Reshaping a helical minibinder against ribosomal protein uL13

The target is uL13, a protein of the bacterial large ribosomal subunit: MTDTYTIDATGKKIGRIATEAARVLMGKHTPSYAPNKAGTTRVSIENASQLSITEGKLRQKEYDRYSGYPGGRSTLRMEEVIEKKGHKEIVRHAVKGMLPKNRLQAPRLKRLTVTD

The starting binder has 67 residues: QSLEEEIREAERFARRRARRTVDDLFEEMGEDDSPEVRRTRAELAEIIAEDFLEVLLEELLEERRNQ

Predicted structure:
């Protein structure tokens, strides 16, 4: 019997989604958590294409670029990275970044599914 | 440990994990190390770090309320 934890990414920020997913993959949501165990709960992140990527920050950065401020181009490249990699890959990498870099990282990531 | 110190620790943690995330992503993409790419990596890391920090601060404040 597989336990699956579902996270709806709609309207949520990437850091919130990734932090919640990482905690569940590690098993920290259960009293049986042990740091040397990979855990068994699967995490499914759905609607990744509907996540909120700091829209207000993107608008502010575009205004800065229009006014000649040096940081403005980075806002457009953020969107280009999203188009090139896709929302689900960025979310997956954010979850990976929140997991400890140890031998359990790979097995934990195998229990992660991200869909648009 | 003071609240200010805990906030600064959370900021450092959030930035470190965000930078790790971005570095892994761009390494996988094979992007060069041009000044434009470095700028984009820094801005993306900042955006992600702010998101991580928001969660960490909520957790910190909730812990203090429950004590």
């Amino acid at each position: 019997m597989t336990d699956t934890y579902t996270i709806d990414a709609t309207g949520k920020k990437i850091g919130r989604i990734a932090t919640e997913a990482a905690r569940v993959l590690m098993g920290k949501h259960t009293p049986s958590y042990a740091p040397n165990k990979a855990g068994t709960t699967r995490v499914s992140i759905e609607n990744a294409s509907q996540l909120s990527i700091t829209e207000g920050k993107l608008r502010q950065k575009e205004y800065d670029r229009y006014s000649g401020y040096p940081g403005g181009r980075s806002t457009l490249r953020m969107e280009e990275v999203i188009e090139k990699k896709g929302h689900k890959e960025i979310v997956r990498h954010a979850v990976k970044g929140m997991l400890p870099k140890n031998r359990l990282q790979a097995p934990r990531l195998k229990r992660l599914t991200v869909t648009d | 440990q003071s609240l200010e110190e805990e906030i600064r620790e959370a900021e450092r943690f959030a930035r470190r994990r965000a930078r790790r995330t971005v570095d892994d992503l761009f390494e996988e993409m094979g992007e060069d190390d041009s000044p434009e790419v470095r700028r984009t990596r820094a801005e993306l890391a900042e955006i992600i770090a702010e998101d991580f920090l928001e969660v960490l601060l909520e957790e910190l404040l909730e812990e203090r309320r429950n004590q």

Two binder helices meet the target. Helix 1 lies along the stretch from target Val81 to Lys101, including His93, Ala94 and Met98. Helix 2 touches target Met78 and runs toward a positively charged region around Lys13 and Arg16. Every structure here is a prediction, and every outcome is computed from those structures, with nothing measured. Each step applies one or more swaps to the running best and is compared with it.

1. What does D51E, a slightly longer acid in helix 2, do? It ranks higher and becomes the running best. Binder Asp51 only rests against target Lys13, whereas Glu51 hydrogen-bonds to the backbone of target Ile14 and Gly15. The charge is unchanged, so the likely advantage is reach: an extra methylene lets the carboxylate meet the backbone NH groups at the start of a target helix, a natural place for a negative charge. Binder Phe52 also gains contact with target Ala94.

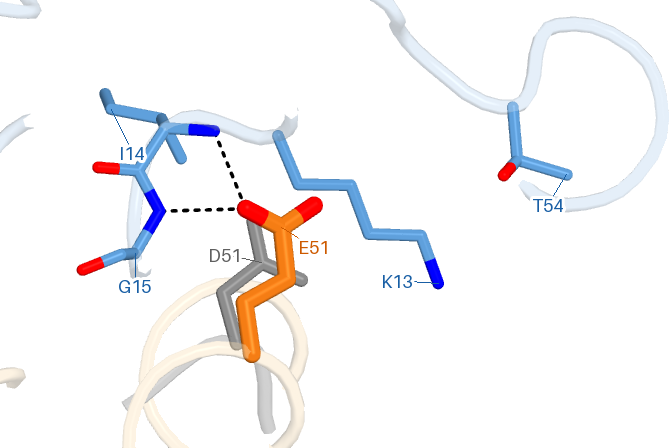
D51E beside target Lys13, Ile14 and Gly15, with the old side chain gray, the new one orange and target residues blue. Each close-up shows one of several predicted models, with close polar atoms joined by dashes; the text goes by what most predictions agree on, which may be fewer bonds.

2. How does helix 2 take E36R, I47F, V55A and E59D together? Predicted affinity is higher, and all four carry forward. Binder Arg36 hydrogen-bonds to the backbone of target Ser74, which Glu36 simply touches, and Phe47 keeps the isoleucine's contact with target Leu58. The smaller Ala55 gives up target Thr19 but adds a backbone hydrogen bond to Arg16. Binder Asp59 forms a salt bridge with that arginine, where Glu59 only grazes target Thr19 and Arg23, and Glu51 now also leans on target Ile14. A closer fit around Arg16 is plausible, though this step cannot divide the credit.

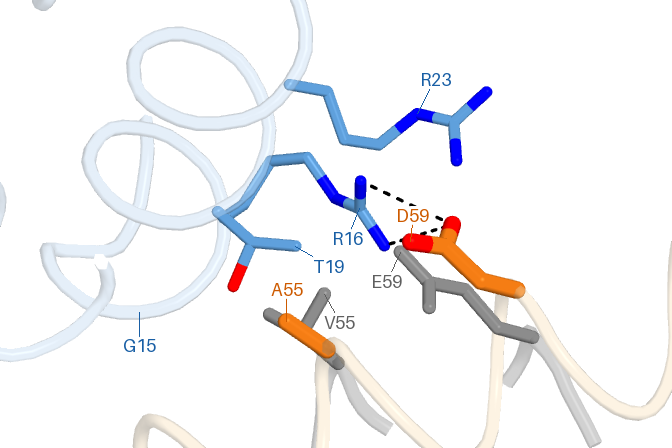
V55A and E59D with target Gly15, Arg16, Thr19 and Arg23.

3. What happens with F26L and M29A in helix 1, plus E51K and E54R in helix 2? The variant ranks far lower, with no reliable placement on the target. In the running best, Phe26 touches target Leu76 and Val81, and Met29 lies against Lys84 and Lys85. Binder Glu51 holds the target backbone, while Glu54 pairs with target Lys13. Turning both acids positive beside a lysine probably causes repulsion, but the smaller side chains in helix 1 may cost something too.

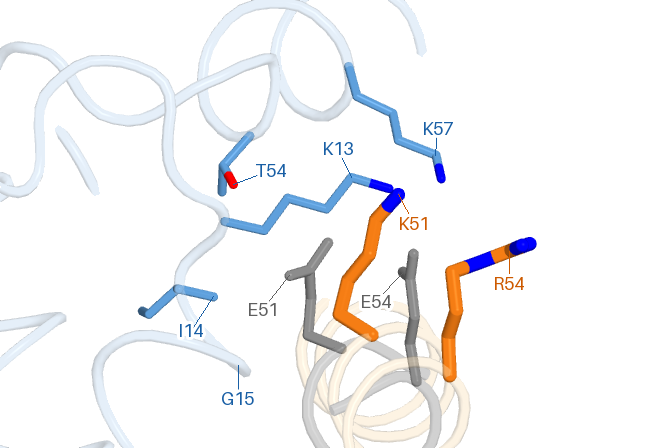
E51K and E54R, overlaid on the earlier pose, near target Lys13, Ile14 and Gly15.

4. Does Q1P, at the binder's amino terminus, make a difference? It underperforms in silico and is dropped. Neither glutamine nor proline keeps a lasting contact with the target, so the contacts do not explain this result.

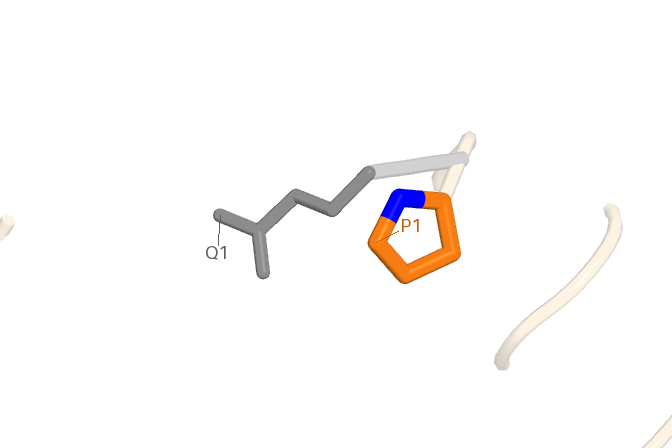
Q1P, with no target residue near enough to be drawn.

5. What about L44I, which moves a side-chain branch in helix 2? The ranking is about the same, and leucine stays. Binder Leu44 sits against target Met78 and Val81, while Ile44 meets Arg77 and Met78, and binder Phe47 loses touch with target Leu58. Both isomers offer Met78 a hydrophobic partner, which may be why the swap is tolerated.

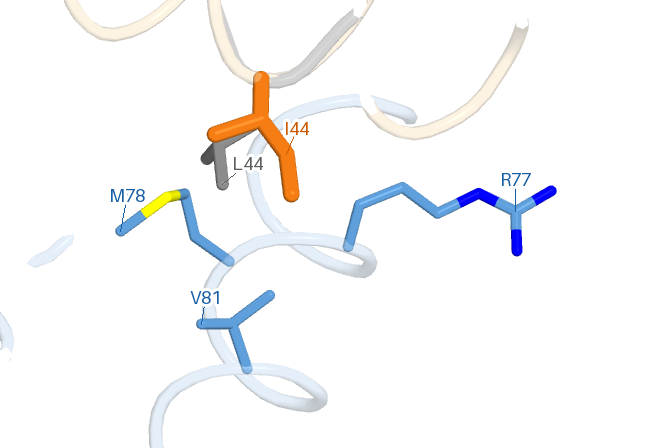
L44I in superposed binders, with target Arg77, Met78 and Val81.

6. How do F47I and D59E, both returns to starting residues in helix 2, fare? The pair is predicted to weaken binding and is not kept. Binder Phe47 reaches target Leu58, but Ile47 finds no stable partner here. Glu59 forms a salt bridge with target Arg23 in place of the one Asp59 makes with Arg16. Nearby, binder Ala55 loses its backbone hydrogen bond to Arg16 and touches Thr19, while Glu51 shifts its packing from target Ile14 to Gly15. The missing ring, the looser hold on Arg16, or both could be responsible.

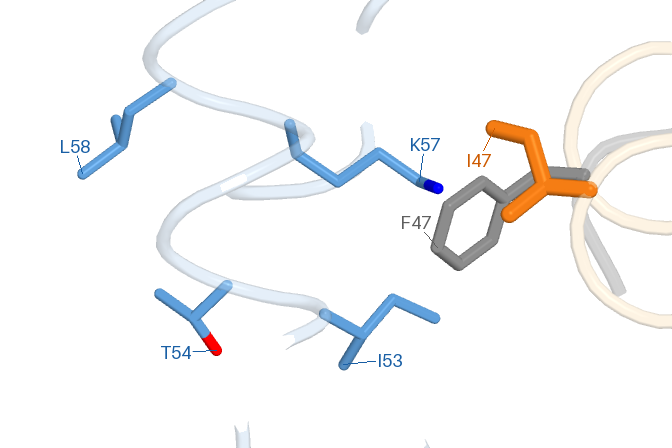
F47I with target Ile53, Thr54, Lys57 and Leu58.

7. What follows from D24N and L25T in helix 1, with E43D and A55Y in helix 2? Predicted affinity is far lower, and the binder's position becomes uncertain. Before the swaps, Asp24 pairs with target Lys96, Leu25 nestles against Lys85, Ile90 and His93, and Glu43 touches Lys61. Binder Ala55 lies close against target Arg16. Tyrosine may be too bulky there, and threonine offers less hydrophobic surface than leucine, but neither effect is isolated.

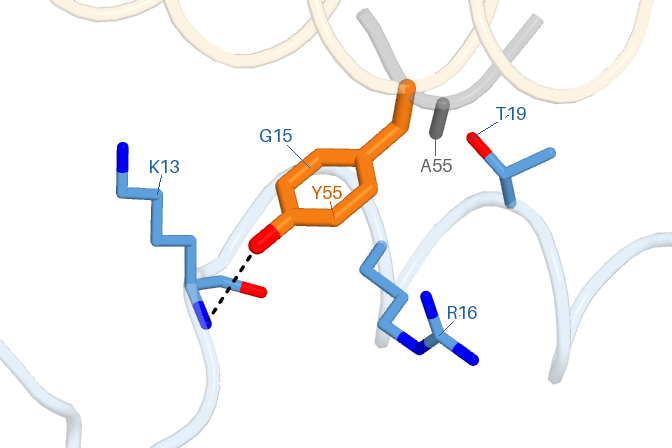
A55Y with target Lys13, Gly15, Arg16 and Thr19.

8. Does D24S alone, in helix 1, shift the ranking? It ranks about level, so the running best stands. Binder Asp24's salt bridge with target Lys96 gives way to a hydrogen bond from Ser24 to target His93. Elsewhere, binder Glu50 gains a salt bridge with target Lys57, Arg17 loses its hydrogen bond to the target's Gly97 backbone, and Phe47 leaves Leu58. Gains and losses seem to balance, suggesting that the Lys96 bridge is replaceable.

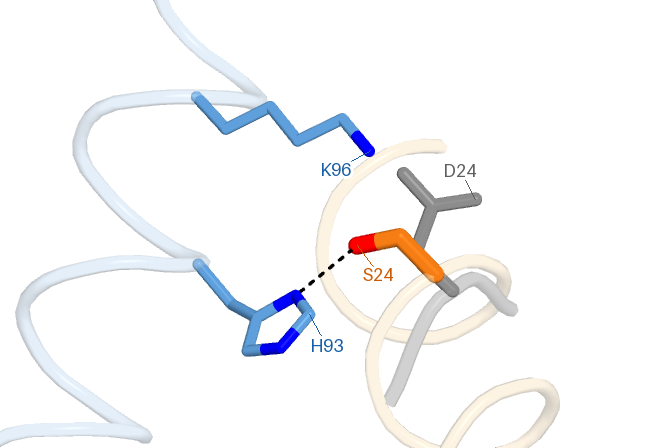
D24S beside target His93 and Lys96.

9. What if helix 2 receives L44H and A55E? The variant underperforms badly in silico and yields no trustworthy complex. Histidine brings a polar ring to where binder Leu44 meets the hydrophobic Met78 and Val81 of the target. Glutamate might look suited to target Arg16, but it needs much more room than Ala55, which sits close enough for a backbone hydrogen bond. Either swap could account for the drop.

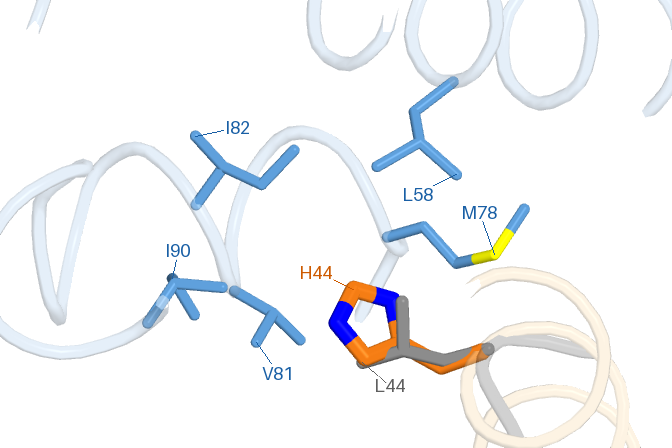
L44H, overlaid on the earlier pose, among target Leu58, Met78, Val81, Ile82 and Ile90.

10. How does the single swap E51T in helix 2 turn out? It ranks far lower, and the binder adopts a different pose. Glu51 hydrogen-bonds to the backbone of target Ile14 and Gly15, whereas Thr51 ends up against target Glu80 and Val81, elsewhere on the surface. Threonine is short and uncharged. Together with the aspartate comparison in step 1, this suggests that glutamate's long reach to the backbone helps set the position of the whole binder.

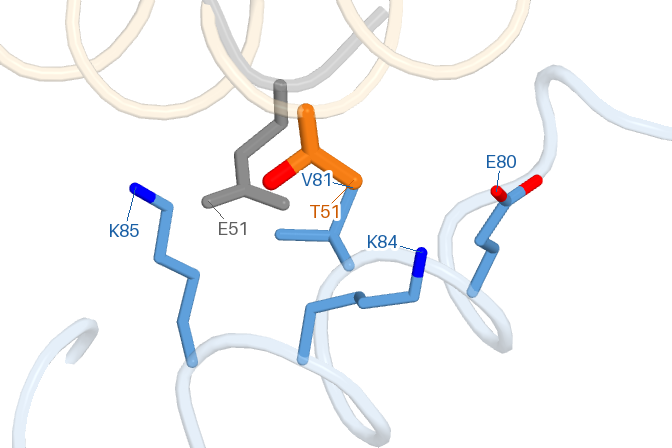
E51T in superposed binders, with target Glu80, Val81, Lys84 and Lys85.

11. What comes of pairing D24H in helix 1 with F52N in helix 2? This is predicted to weaken binding greatly, and no dependable pose emerges. The swaps remove the acid that pairs with target Lys96 and the ring that lies across target Gly15, Ala94 and Met98. Since step 8 loses that salt bridge at little cost, suspicion falls on the small, polar Asn52, although histidine at 24 could bring trouble of its own.

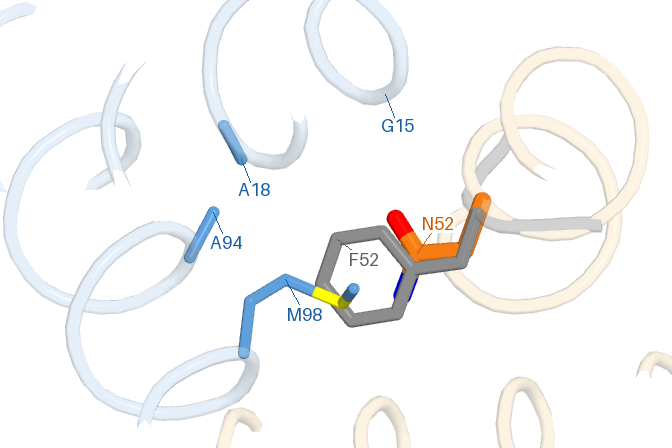
F52N, overlaid on the earlier pose, with target Gly15, Ala18, Ala94 and Met98.

12. Where do R36K, V37A, L44K and E58G, all in helix 2, leave the design? It ranks far lower, without a convincing docked arrangement. In the running best, Arg36 bonds to the backbone of target Ser74, Val37 has no regular partner, Leu44 covers target Met78 and Val81, and Glu58 pairs with target Arg16. Lysine at 44 would put a charge on a hydrophobic patch, while glycine removes a salt bridge and tends to destabilize helices. Their separate costs are unknown.

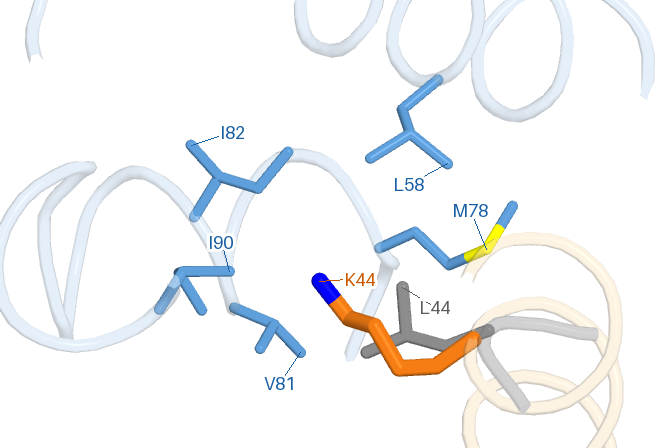
L44K, overlaid on the earlier pose, near target Leu58, Met78 and Val81.

13. What is the effect of E28Y in helix 1 alongside T40W, E51Y and E58Q in helix 2? Predicted affinity is much lower, and the complex is too uncertain to read new contacts from. All the replaced residues make polar links to the target: Glu28 to Lys85 and His93, Thr40 to the Leu76 backbone, Glu51 to the Ile14 and Gly15 backbone, and Glu58 to Arg16. Step 10 suggests that losing Glu51 could be enough, so little can be concluded about the other swaps.

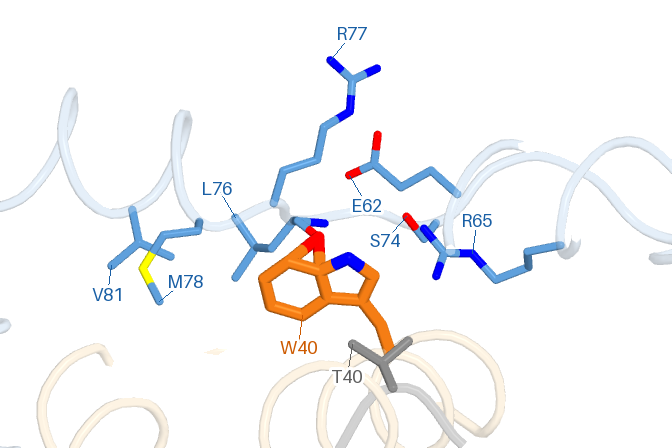
T40W with target Ser74, Leu76, Arg77 and Met78.

14. What does E58A, late in helix 2, do by itself? The design ranks lower, and Glu58 stays. Its salt bridge with target Arg16 is reduced to a glancing contact from alanine. Binder Ala55 picks up target Thr19, apparently too little to compensate. An acid at 58 thus seems useful even with Asp59 next door.

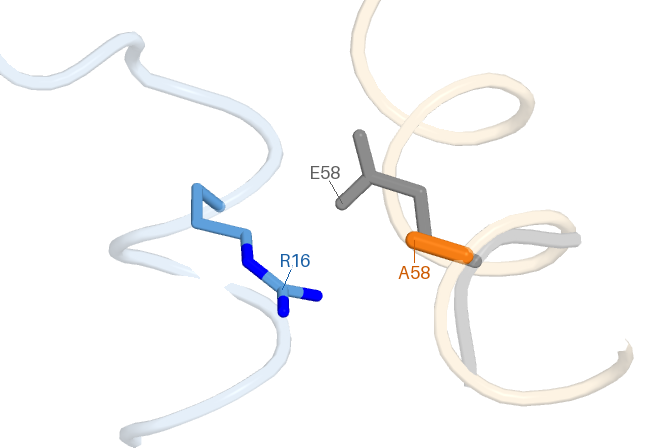
E58A beside target Arg16.

15. And A55V, which restores the starting valine in helix 2? It underperforms by a wide margin in silico. Binder Val55 touches more of the target, spanning Gly15, Arg16 and Thr19, yet lacks the backbone hydrogen bond that Ala55 makes to Arg16. The branched side chain probably props the helix away from the surface, so broader contact need not mean a better fit. The tyrosine and glutamate variants are consistent with a tight space here.

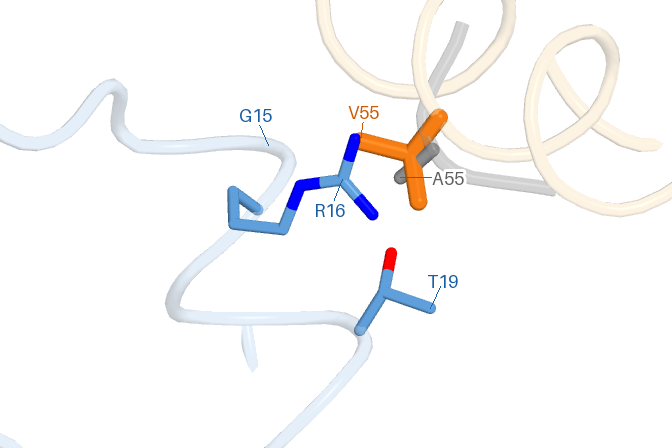
A55V with target Gly15, Arg16 and Thr19.

16. How does D24S in helix 1 do when joined by T40I in helix 2? The combination outperforms the running best in silico, and both swaps are kept. Position 24 again trades target Lys96 for a hydrogen bond to His93. Binder Thr40's hydrogen bond to the target's Leu76 backbone is replaced by Ile40 lying against Arg77, whose long side chain offers nonpolar surface. Binder Ile48 gains target Met78, while Phe47 leaves Leu58. Because D24S alone changes little, T40I is the likely source of the gain, though it may depend on the serine.

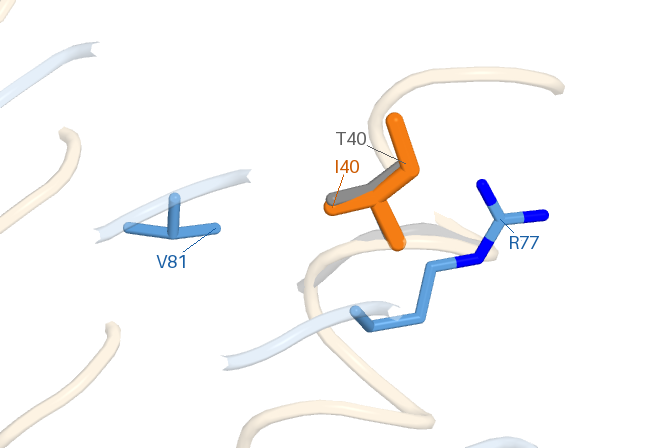
T40I in superposed binders, with target Arg77 and Val81.

17. What results from R20W and S24L in helix 1, E31Q in the loop and R36L in helix 2? The variant ranks far lower and cannot be placed with any certainty. Most of the old contacts are slight: binder Arg20 skims the target around Gly97 to Lys101, Glu31 brushes Lys84, and Arg36 by now has no consistent partner. Only Ser24 makes a clear bond, to target His93. Losing it, or adding hydrophobic bulk at polar positions, may matter, but the contacts do not settle the cause.

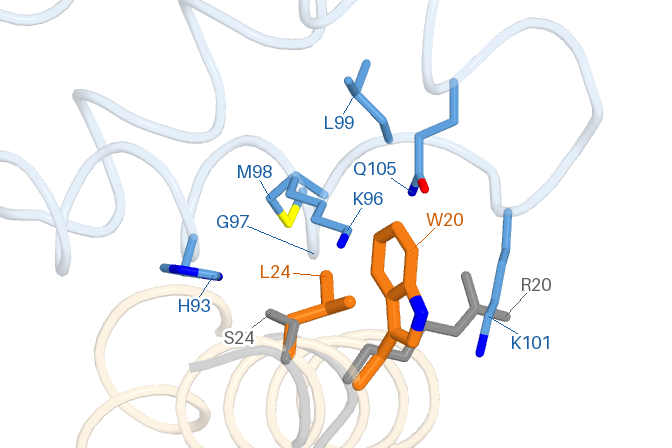
R20W and S24L, overlaid on the earlier pose, near target His93, Lys96, Gly97 and Lys101.

The overall best comes from step 16 and carries D24S, E36R, T40I, I47F, D51E, V55A and E59D. It ranks far higher than the start and has a confidently predicted interface. Its sequence is: QSLEEEIREAERFARRRARRTVDSLFEEMGEDDSPRVRRIRAELAEFIAEEFLEALLEDLLEERRNQ

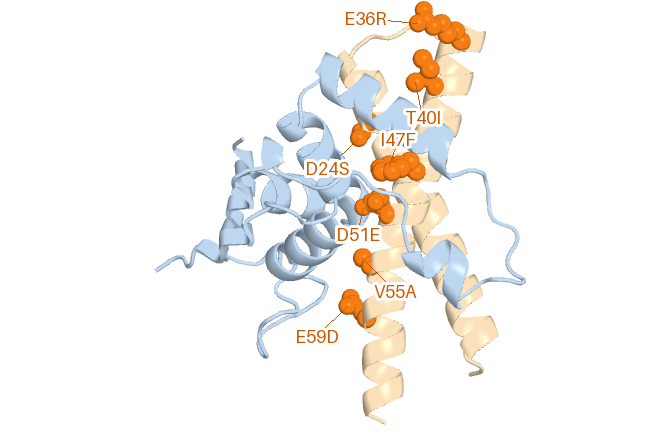
The whole final complex, with the target pale blue, the binder pale orange and the side chains that differ from the start as orange spheres.

The predictions favor, above all, a close fit between helix 2 and the target from Lys13 to Arg16. That means glutamate at binder position 51 to reach the Ile14 and Gly15 backbone, a small alanine at 55, and an acid at 58 for Arg16. Single swaps support each of these. Binder Glu54 and Asp59 add salt bridges to target Lys13 and Arg16, respectively, though they change only in company with other swaps.

The favored design also has a hydrophobic middle, for which the evidence is less direct. Binder Phe52 covers target Gly15, Ala94 and Met98, while Leu44, Phe47 and Ile48 gather around target Met78 and Ile40 rests on Arg77. Isoleucine serves about as well as leucine at 44. On helix 1, Phe13 and Arg17 meet target Met98, and Thr21, Ser24, Leu25 and Glu28 surround target His93.

The predictions argue most clearly against shortening binder Glu51, enlarging Ala55 or removing the acid at 58. More tentatively, they disfavor positive charges facing target Lys13, and polar or charged side chains at binder positions 44 and 52.